# Reshaping a minibinder against a Streptomyces SCP2 protein

The target is an SCP2 sterol-binding domain-containing protein from Streptomyces, possibly just one domain of it: MTDVDTGYARLATLIRATPDSGLNAALAAGPGGLDTALDTVFAHMASLVDPDRVKGEKGVFQYEITTDEGVKSRWLRVENDTCVAGRGTDDGADITIGIRLADLARLATGQLSGQRAFVTGRMKLKGNAMFGLKLGQWFRRD

The starting design is a helical minibinder of 65 residues: MEINEKAKKFIKEMIEKYEKGELTLEEVKSFVYELSEEEGDELYEEAVEKGDEEKMISYLREFLQ

Here is the predicted structure of the unmutated complex.
């Protein structure tokens, strides 16, 4: 197990043990604060891409995450049969996903499905909403 | 389940594209399955597994009311 995998496993355990109302504080209290926790979450989400399903594909999913520290901007970029996560805003994003930190954490750990989050208003889509179907097609459910 | 207006617009677009042959039944099934499972709607879950197109489209249209 790599250091990245170990870091996510510890974070996932924390997320599953923490009620939604405590997640902002719990993730911010860890080493490197909330920004490091989000780096770990997004690296994990990028690792879930299925190389066979994204062969010859490309696209960018922009995330705007509402947190107690303000909105955090992150993206996932699928290109060259892989997925990379990054900080900030990618102006070329195919879809922008608005979500609260707690809901993002539940999505990342598999406790909340993206389709359910979208239809119940926990995940808001801007841009090409049909492109959002690719989140379910390109990424493995963990 | 209560859904927002953007989700209704998405569902309407999904039905339209499916009826035009621009989406496959399998693409629609995945979305319907997640909704029916969240609602605890076992009859619609069963319809999805059996590929009952009429029931699946009828279910989606209920959200547009």
């Amino acid at each position: 197990m790599t250091d990245v995998d170990t870091g996510y496993a510890r974070l996932a355990t924390l997320i599953r043990a923490t009620p939604d109302s405590g997640l902002n504080a719990a993730l911010a209290a860890g080493p490197g604060g909330l920004d490091t926790a989000l780096d770990t979450v997004f690296a994990h989400m990028a690792s879930l891409v299925d190389p066979d399903r994204v062969k010859g594909e490309k696209g960018v999913f922009q995330y705007e995450i509402t947190t107690d520290e303000g909105v955090k901007s992150r993206w996932l970029r699928v290109e060259n049969d892989t997925c990379v996560a990054g900080r900030g805003t990618d102006d070329g994003a195919d879809i922008t996903i608005g979500i609260r930190l707690a809901d993002l954490a539940r999505l990342a750990t598999g406790q909340l499905s993206g389709q359910r989050a979208f239809v119940t208003g926990r995940m808001k889509l801007k841009g090409n909403a049909m492109f959002g179907l690719k989140l379910g097609q390109w990424f493995r459910r963990d | 389940m209560e859904i927002n207006e953007k989700a209704k617009k998405f569902i309407k677009e999904m039905i339209e594209k499916y009826e035009k042959g621009e989406l496959t039944l399998e693409e629609v099934k995945s979305f319907v399955y997640e909704l029916s499972e969240e609602e605890g709607d076992e009859l619609y879950e069963e319809a999805v597994e059996k590929g009952d197109e009429e029931k699946m489209i009828s279910y989606l249209r209920e959200f547009l009311q």

All structures and outcomes here are computed, so each verdict reflects a modelled interface and not a laboratory measurement.

The site combines a hydrophobic patch, formed by the target's helical residues F118, V119, A129, M130 and L133, with a polar flank that includes Q115, R116 and R141. The binder's N-terminal loop and first helix cover the patch. Its second helix reaches V119 and runs along the flank, pairing glutamates with the arginines.

Each round mutates the current lead, the best design up to that point, and is compared with it.

## Round 1: E13Y+F31Y+E37Y

The binder's E13 rests on the target's M130, F31 lies against Q115, and E37 forms a salt bridge with R116. Should all three become tyrosine, recognition of the target is predicted to deteriorate, so the starting design remains the lead.

The variant has no reliable placement on the target. Added bulk, a new hydroxyl or the loss of negative charge could each be responsible.

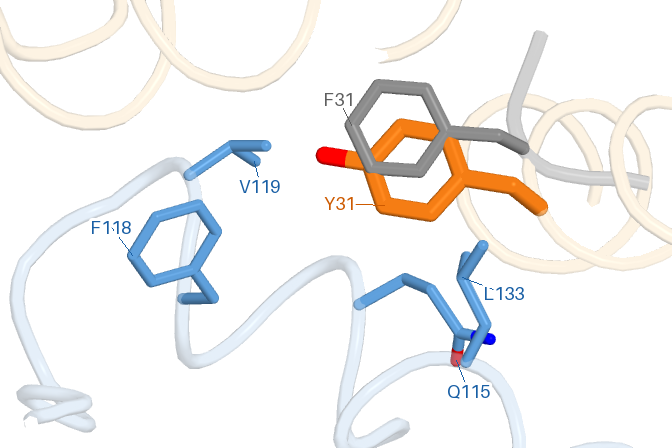
F31Y near the target's Q115, F118, V119 and L133, with the old side chain gray, the new one orange and target residues blue. The close-ups each come from a single predicted structure, whose polar contacts are dashed; the text follows the consensus of the predictions, so the two can differ.

## Round 2: E37M

Here the binder's E37, a salt-bridge partner of the target's R116, is changed alone. Applied to the current lead, E37M is predicted to be about binding-neutral, and it is not kept.

The methionine's contacts are uncertain, but it cannot form an ion pair. That bridge therefore seems dispensable, perhaps because the neighboring E38 also engages R116.

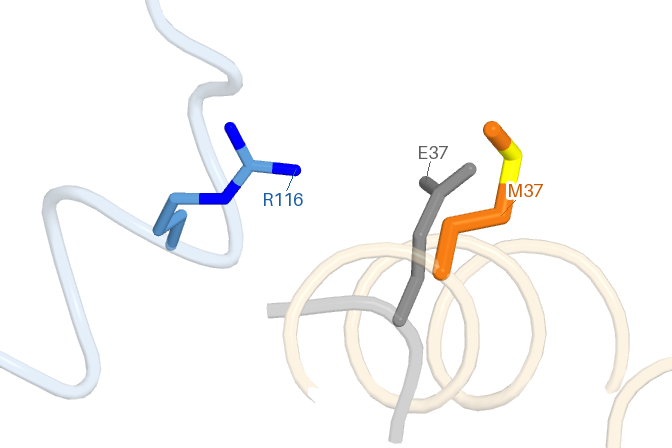
E37M beside the target's R116.

## Round 3: I3F+E27M+L35Y

The binder's I3 and L35 both touch the target's V119, while E27 grazes Q137. One would expect this variant to bind more weakly than the current lead, which stays in place.

No dependable binding geometry emerges. Two aromatic rings may crowd the small V119 side chain, though a contribution from E27M cannot be excluded.

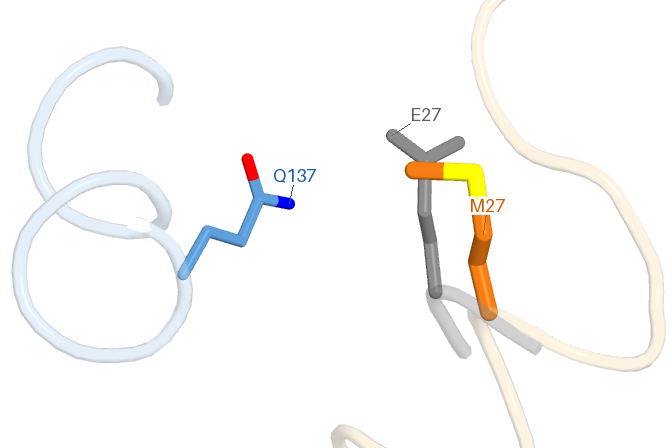
E27M near the target's Q137, with the variant superimposed on the earlier design's pose.

## Round 4: N4T

N4, in the binder's N-terminal loop, hydrogen-bonds to the backbone of the target's F118. Should N4T be made, predicted recognition improves, and this variant becomes the lead.

T4 now forms a backbone-to-backbone hydrogen bond with the target's V119. Threonine branches close to the main chain and favors extended conformations, so it may hold the loop in a shape suited to this pairing. A side chain can thus matter through a bond it does not make itself.

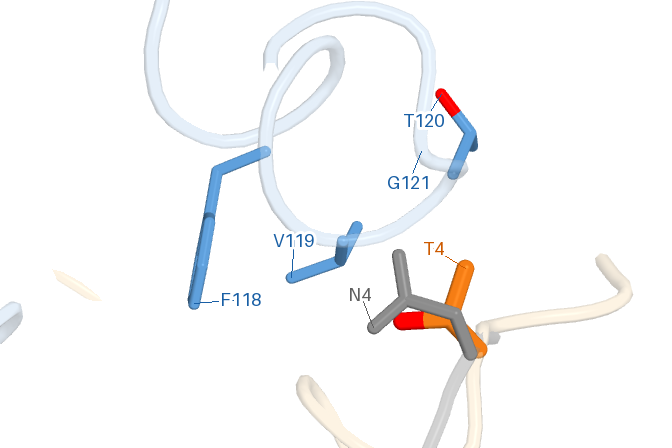
N4T alongside the target's F118, V119, T120 and G121.

## Round 5: I3A+M14F+E38V

In the lead, I3 contacts the target's V119, M14 brushes M130, and E38 lies against R116. Applied together, these mutations disfavor binding in the model and are dropped.

The variant cannot be positioned with confidence. Alanine offers V119 less hydrophobic surface, phenylalanine adds rigid bulk, and valine is a poor helix former with no charge to offer arginine. Any of these might cost something.

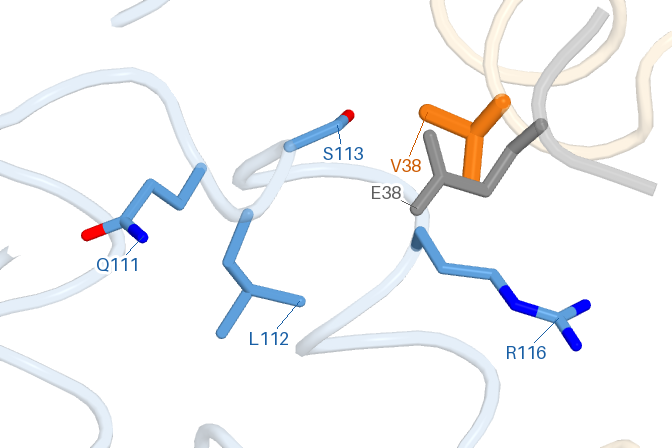
E38V near the target's Q111, L112, S113 and R116.

## Round 6: F10K+E34I

The binder's F10 sits amid the target's F118, A129, M130 and L133, while E34 touches Q115 and forms a salt bridge with R141. One would expect the double mutant to bind far more weakly, so the lead is unchanged.

The modelling finds no convincing arrangement for this complex. The likely problem is mismatched chemistry, with a charge facing the hydrophobic patch and a hydrocarbon facing the polar flank. How the loss divides between them is unknown.

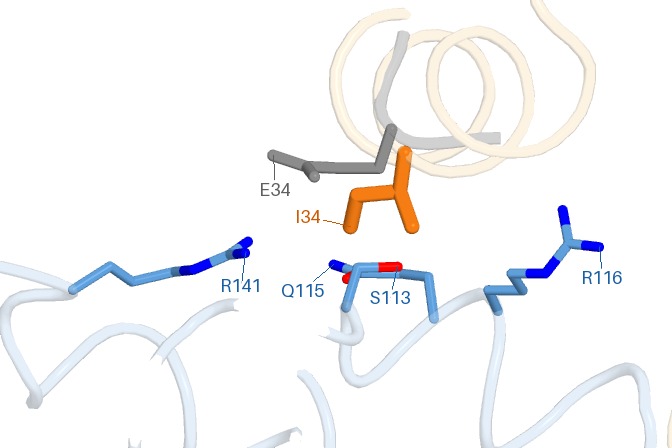
E34I by the target's S113, Q115, R116 and R141, with the variant overlaid on the earlier design's pose.

## Round 7: T4Y+K6D+F10I

The lead's T4 pairs with the backbone of the target's V119, K6 hydrogen-bonds to the backbone of L125, and F10 covers the hydrophobic patch. Should these mutations be made, recognition is expected to decline, and none is carried forward.

With the binding mode unresolved, the cause is open. Tyrosine may alter the loop's shape, aspartate cannot donate lysine's hydrogen bond, and isoleucine probably covers less surface than a phenyl ring.

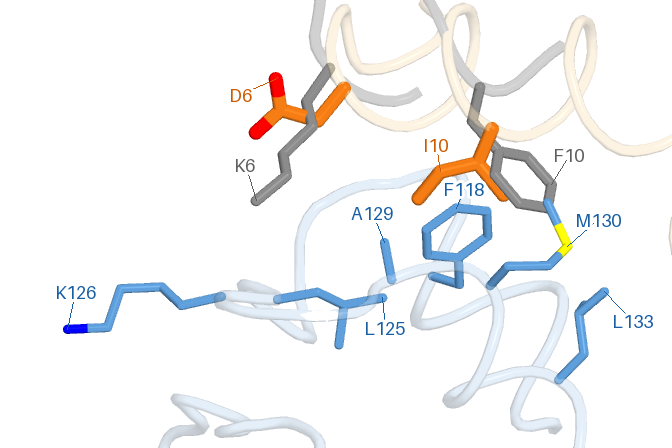
F10I and K6D facing the target's F118, L125, K126, A129, M130 and L133.

## Round 8: F31Y

The binder's F31 now touches the target's Q115 and L133. Applied alone to the current lead, F31Y is predicted to disfavor binding strongly, and it is set aside.

The only addition is a hydroxyl, yet no trustworthy pose results. Plausibly the ring's tip points into a snug, nonpolar spot where a hydroxyl would shed water without finding a partner. This mutation may also have contributed to the decline in round 1.

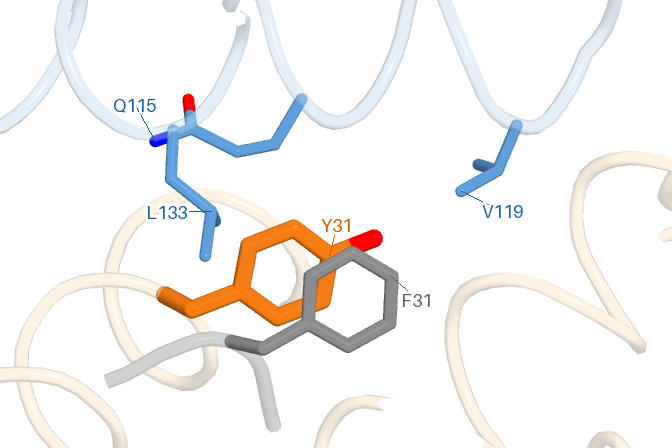
F31Y among the target's Q115, V119 and L133.

## Round 9: E38Y

E38, on the binder's second helix, leans against the target's R116. One would expect the E38Y variant to bind about as tightly as the current lead, which is retained.

Y38 hydrogen-bonds to the backbone of the target's G110 and rests on S113. These contacts seem merely to replace what glutamate provided, suggesting that this position has room for different solutions.

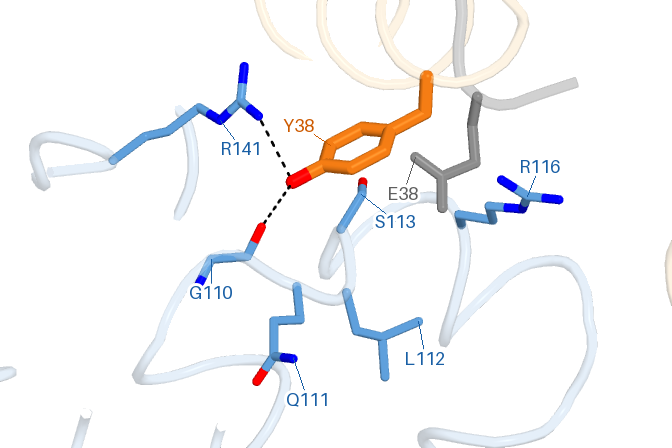
E38Y with the target's G110, Q111, L112, S113, R116 and R141.

## Round 10: K6R

The binder's K6 donates a hydrogen bond to the backbone of the target's L125. Should arginine replace it, predicted recognition continues essentially unaltered, and the lead stays.

R6 only skims the target's F118, L125 and A129, while T4 gains contact with T120. The lysine's hydrogen bond appears to be worth little, or to be easily offset.

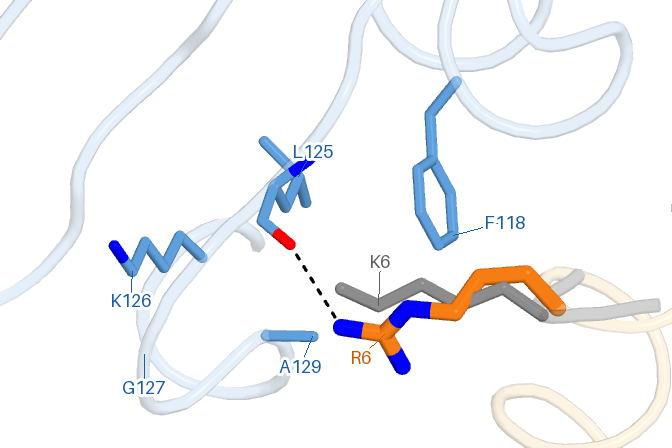
K6R near the target's F118, L125, K126, G127 and A129.

## Round 11: K6E+E38D

This round reverses the charge of K6, the partner of the target's L125 backbone, and shortens E38, which touches R116. Applied to the current lead, the pair favors binding in the prediction, and both mutations are carried forward.

E6 lies against the target's F118. D38 keeps the R116 contact and adds a hydrogen bond to S113, while the binder's M1 leaves T120. The shorter acid may fit the polar flank more neatly, and E6 may suit a surface with nearby lysines such as the target's K124. Neither mutation is tested alone.

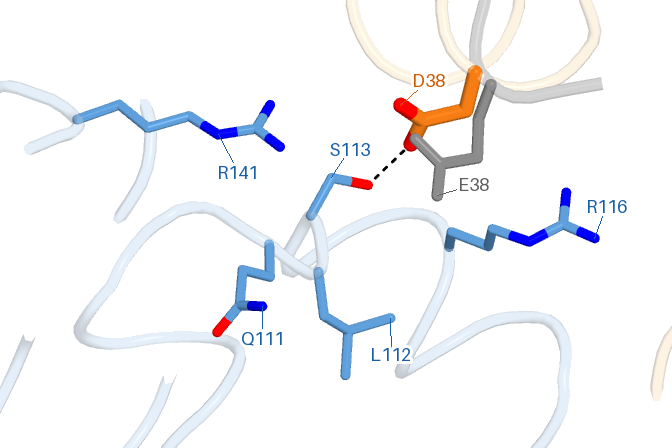
E38D next to the target's Q111, L112, S113, R116 and R141.

## Round 12: F10V+K17L

The binder's F10 spans the target's F118, A129, M130 and L133, and K17 lies along M130. One would expect weaker binding from this variant, and it is not adopted.

V10 still reaches F118 and M130 but loses A129 and L133, and L17 scarcely meets M130. Elsewhere, L35 settles against R116 and D38 forms a salt bridge with R141. Thinner coverage of the hydrophobic patch probably outweighs those gains.

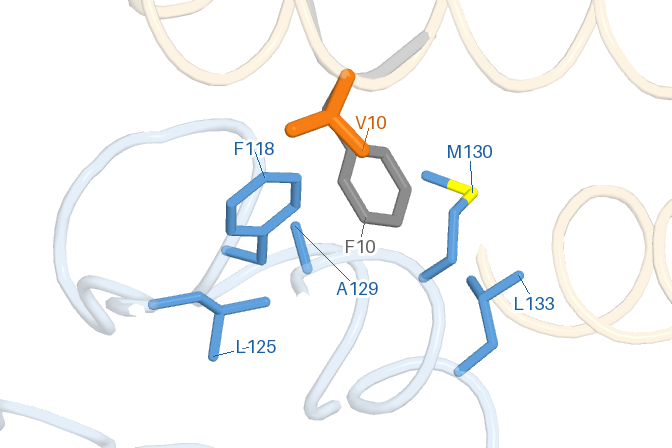
F10V over the target's F118, L125, A129, M130 and L133.

## Round 13: I3F

I3, in the binder's N-terminal loop, nestles against the target's V119. Should I3F be made alone, recognition is predicted to worsen, so isoleucine stays.

F3 still touches V119, M1 regains T120, and D38 adds a backbone hydrogen bond with R116. These contacts do not explain the decline. Possibly the compact, branched isoleucine fits better or supports the loop's conformation.

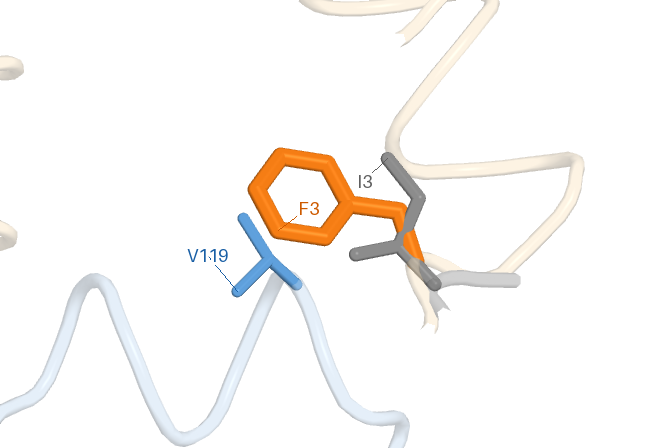
I3F against the target's V119.

## Round 14: E6F+L35V

The lead's E6 touches the target's F118, while L35 makes only glancing contact with R116 and V119. Applied to the current lead, E6F+L35V is computed to disfavor binding and is discarded.

F6 contacts both F118 and L125, and F31 picks up V119, but V35 merely grazes Q115. Valine's shorter reach and lower helix propensity could be the cost, as could removing the charge at position 6.

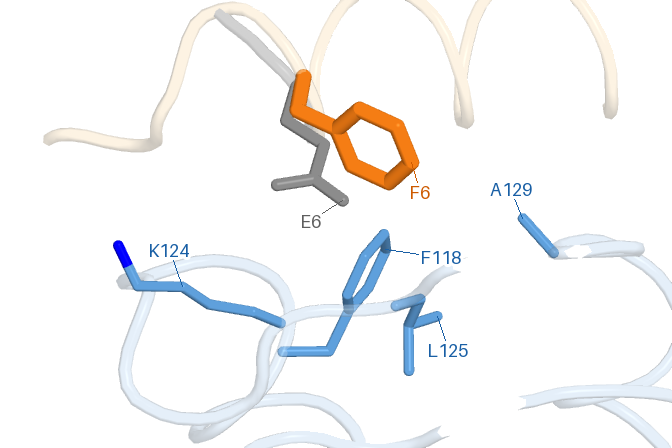
E6F beside the target's F118, K124, L125 and A129.

## Round 15: E2K+F31W+K55L

The binder's F31 lies against the target's Q115 and L133, whereas E2 and K55 have no consistent partner on the target. One would expect this triple mutant to bind more tightly, and it takes over as the lead.

W31 keeps both contacts and extends to V119. K2 brushes T120, and L55 stays clear of the target. The binder also gains hydrogen bonds from E27 to Q137 and from S30 to Q115, plus a contact from M1 to R116. It loses the M14 contact with M130 and the salt bridges from E27 to K134 and from E39 to R116.

Tryptophan is a plausible contributor, though the credit belongs to the set. Its acceptance suggests that tyrosine's difficulty lies in the placement of its hydroxyl more than in size.

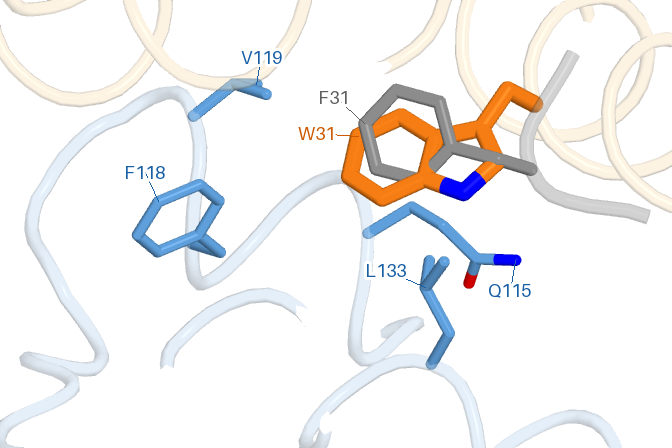
F31W among the target's Q115, F118, V119 and L133.

## Round 16: E34D

The binder's E34 touches the target's S113 and Q115 and forms a salt bridge with R141. Should it be shortened to aspartate, modelled recognition deteriorates, so glutamate is retained.

D34 preserves the bridge and still meets Q115, now with a hydrogen bond, but it loses S113. Charge alone seems insufficient here. Glutamate's extra methylene probably gives better reach, and it also suits a helix better.

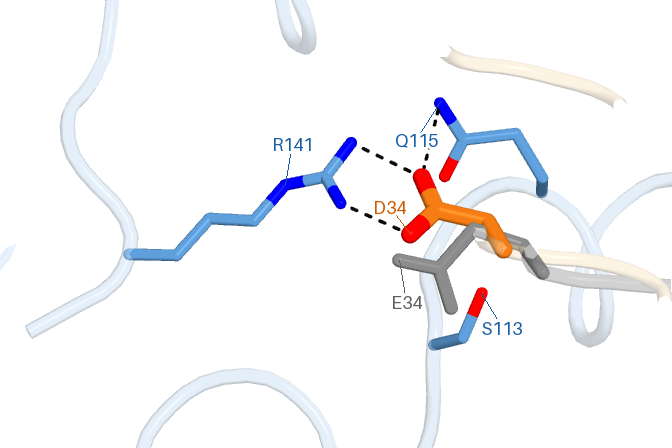
E34D with the target's S113, Q115 and R141.

## Round 17: F63L

F63, in the binder's fourth helix, makes no lasting contact with the target. Applied to the current lead, F63L favors predicted binding and is carried forward.

L63 does not engage the target either. The binder's E34 gains a backbone hydrogen bond with R116, while W31 loses V119. The effect is presumably indirect, perhaps through a shift in how the binder's helices sit together.

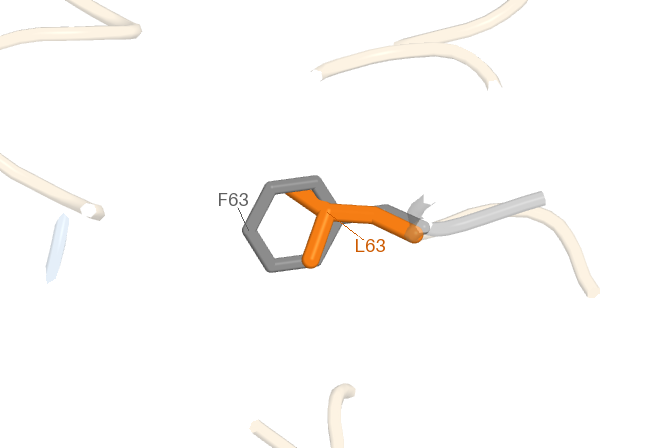
F63L, with no target residue close enough to be drawn.

## Round 18: E19K+S30Q

The binder's E19 has no regular target partner, while S30 hydrogen-bonds to the target's Q115. One would expect this variant to bind less tightly, and the lead stands.

K19 remains out of contact, and Q30 bonds to the backbone of the target's G136 instead of Q115. T4 touches T120, W31 recovers V119, and E39 again pairs with R116. However, R116 loses its backbone hydrogen bonds with E34 and L35 and its salt bridge with D38. The longer glutamine may displace the second helix, although E19K could also play a part.

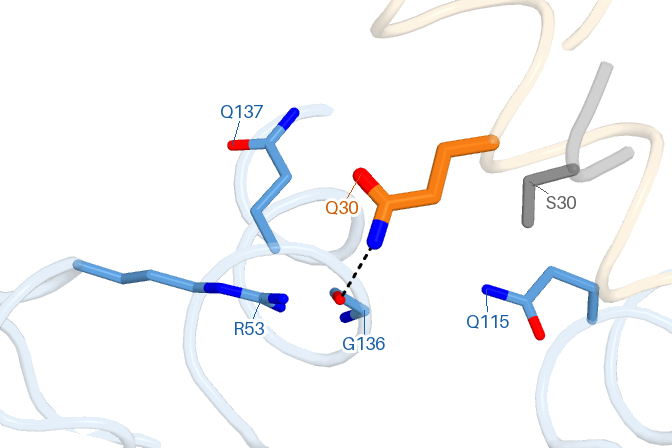
S30Q near the target's R53, Q115, G136 and Q137.

## The resulting design

The best design overall is the round 17 lead, carrying E2K+N4T+K6E+F31W+E38D+K55L+F63L: MKITEEAKKFIKEMIEKYEKGELTLEEVKSWVYELSEDEGDELYEEAVEKGDEELMISYLRELLQ

It is predicted to bind far better than the starting design, and its interface is modelled with confidence.

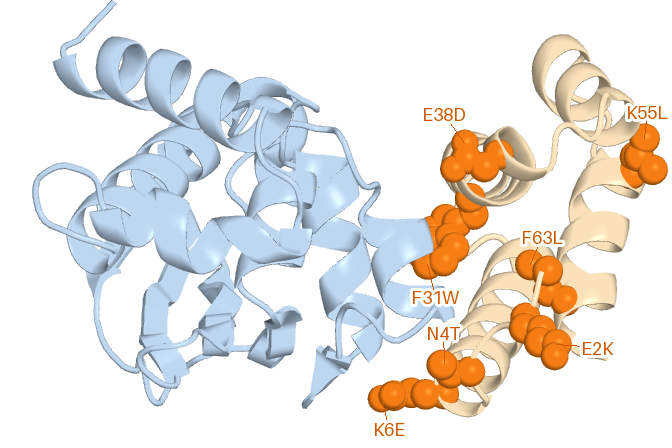
The final complex, with the target pale blue, the binder pale orange and side chains that differ from the start as orange spheres.

## What this target wants from a binder

On the hydrophobic patch, the predictions favor a broad aromatic side chain at binder position 10, covering the target's F118, A129, M130 and L133. Every variant replacing F10 fares worse, although each carries other mutations too. Around the target's V119, the preferred design uses aliphatic I3, A7 and L35, with T4 supporting a backbone hydrogen bond. Binder position 31 accepts phenylalanine or tryptophan against Q115 and L133.

On the polar flank, the predictions favor side chains of the appropriate length: glutamate at binder position 34 for the target's R141 and S113, aspartate at 38 for R116, and probably a small serine at 30 for Q115. Positions 6, 37 and 38 tolerate some substitution, and residues away from the interface, such as 63, are worth exploring.

The clearest changes to avoid, each predicted to weaken binding on its own, are tyrosine at binder position 31, phenylalanine at 3 and aspartate at 34. Placing a charge against the hydrophobic patch at position 10 also looks risky.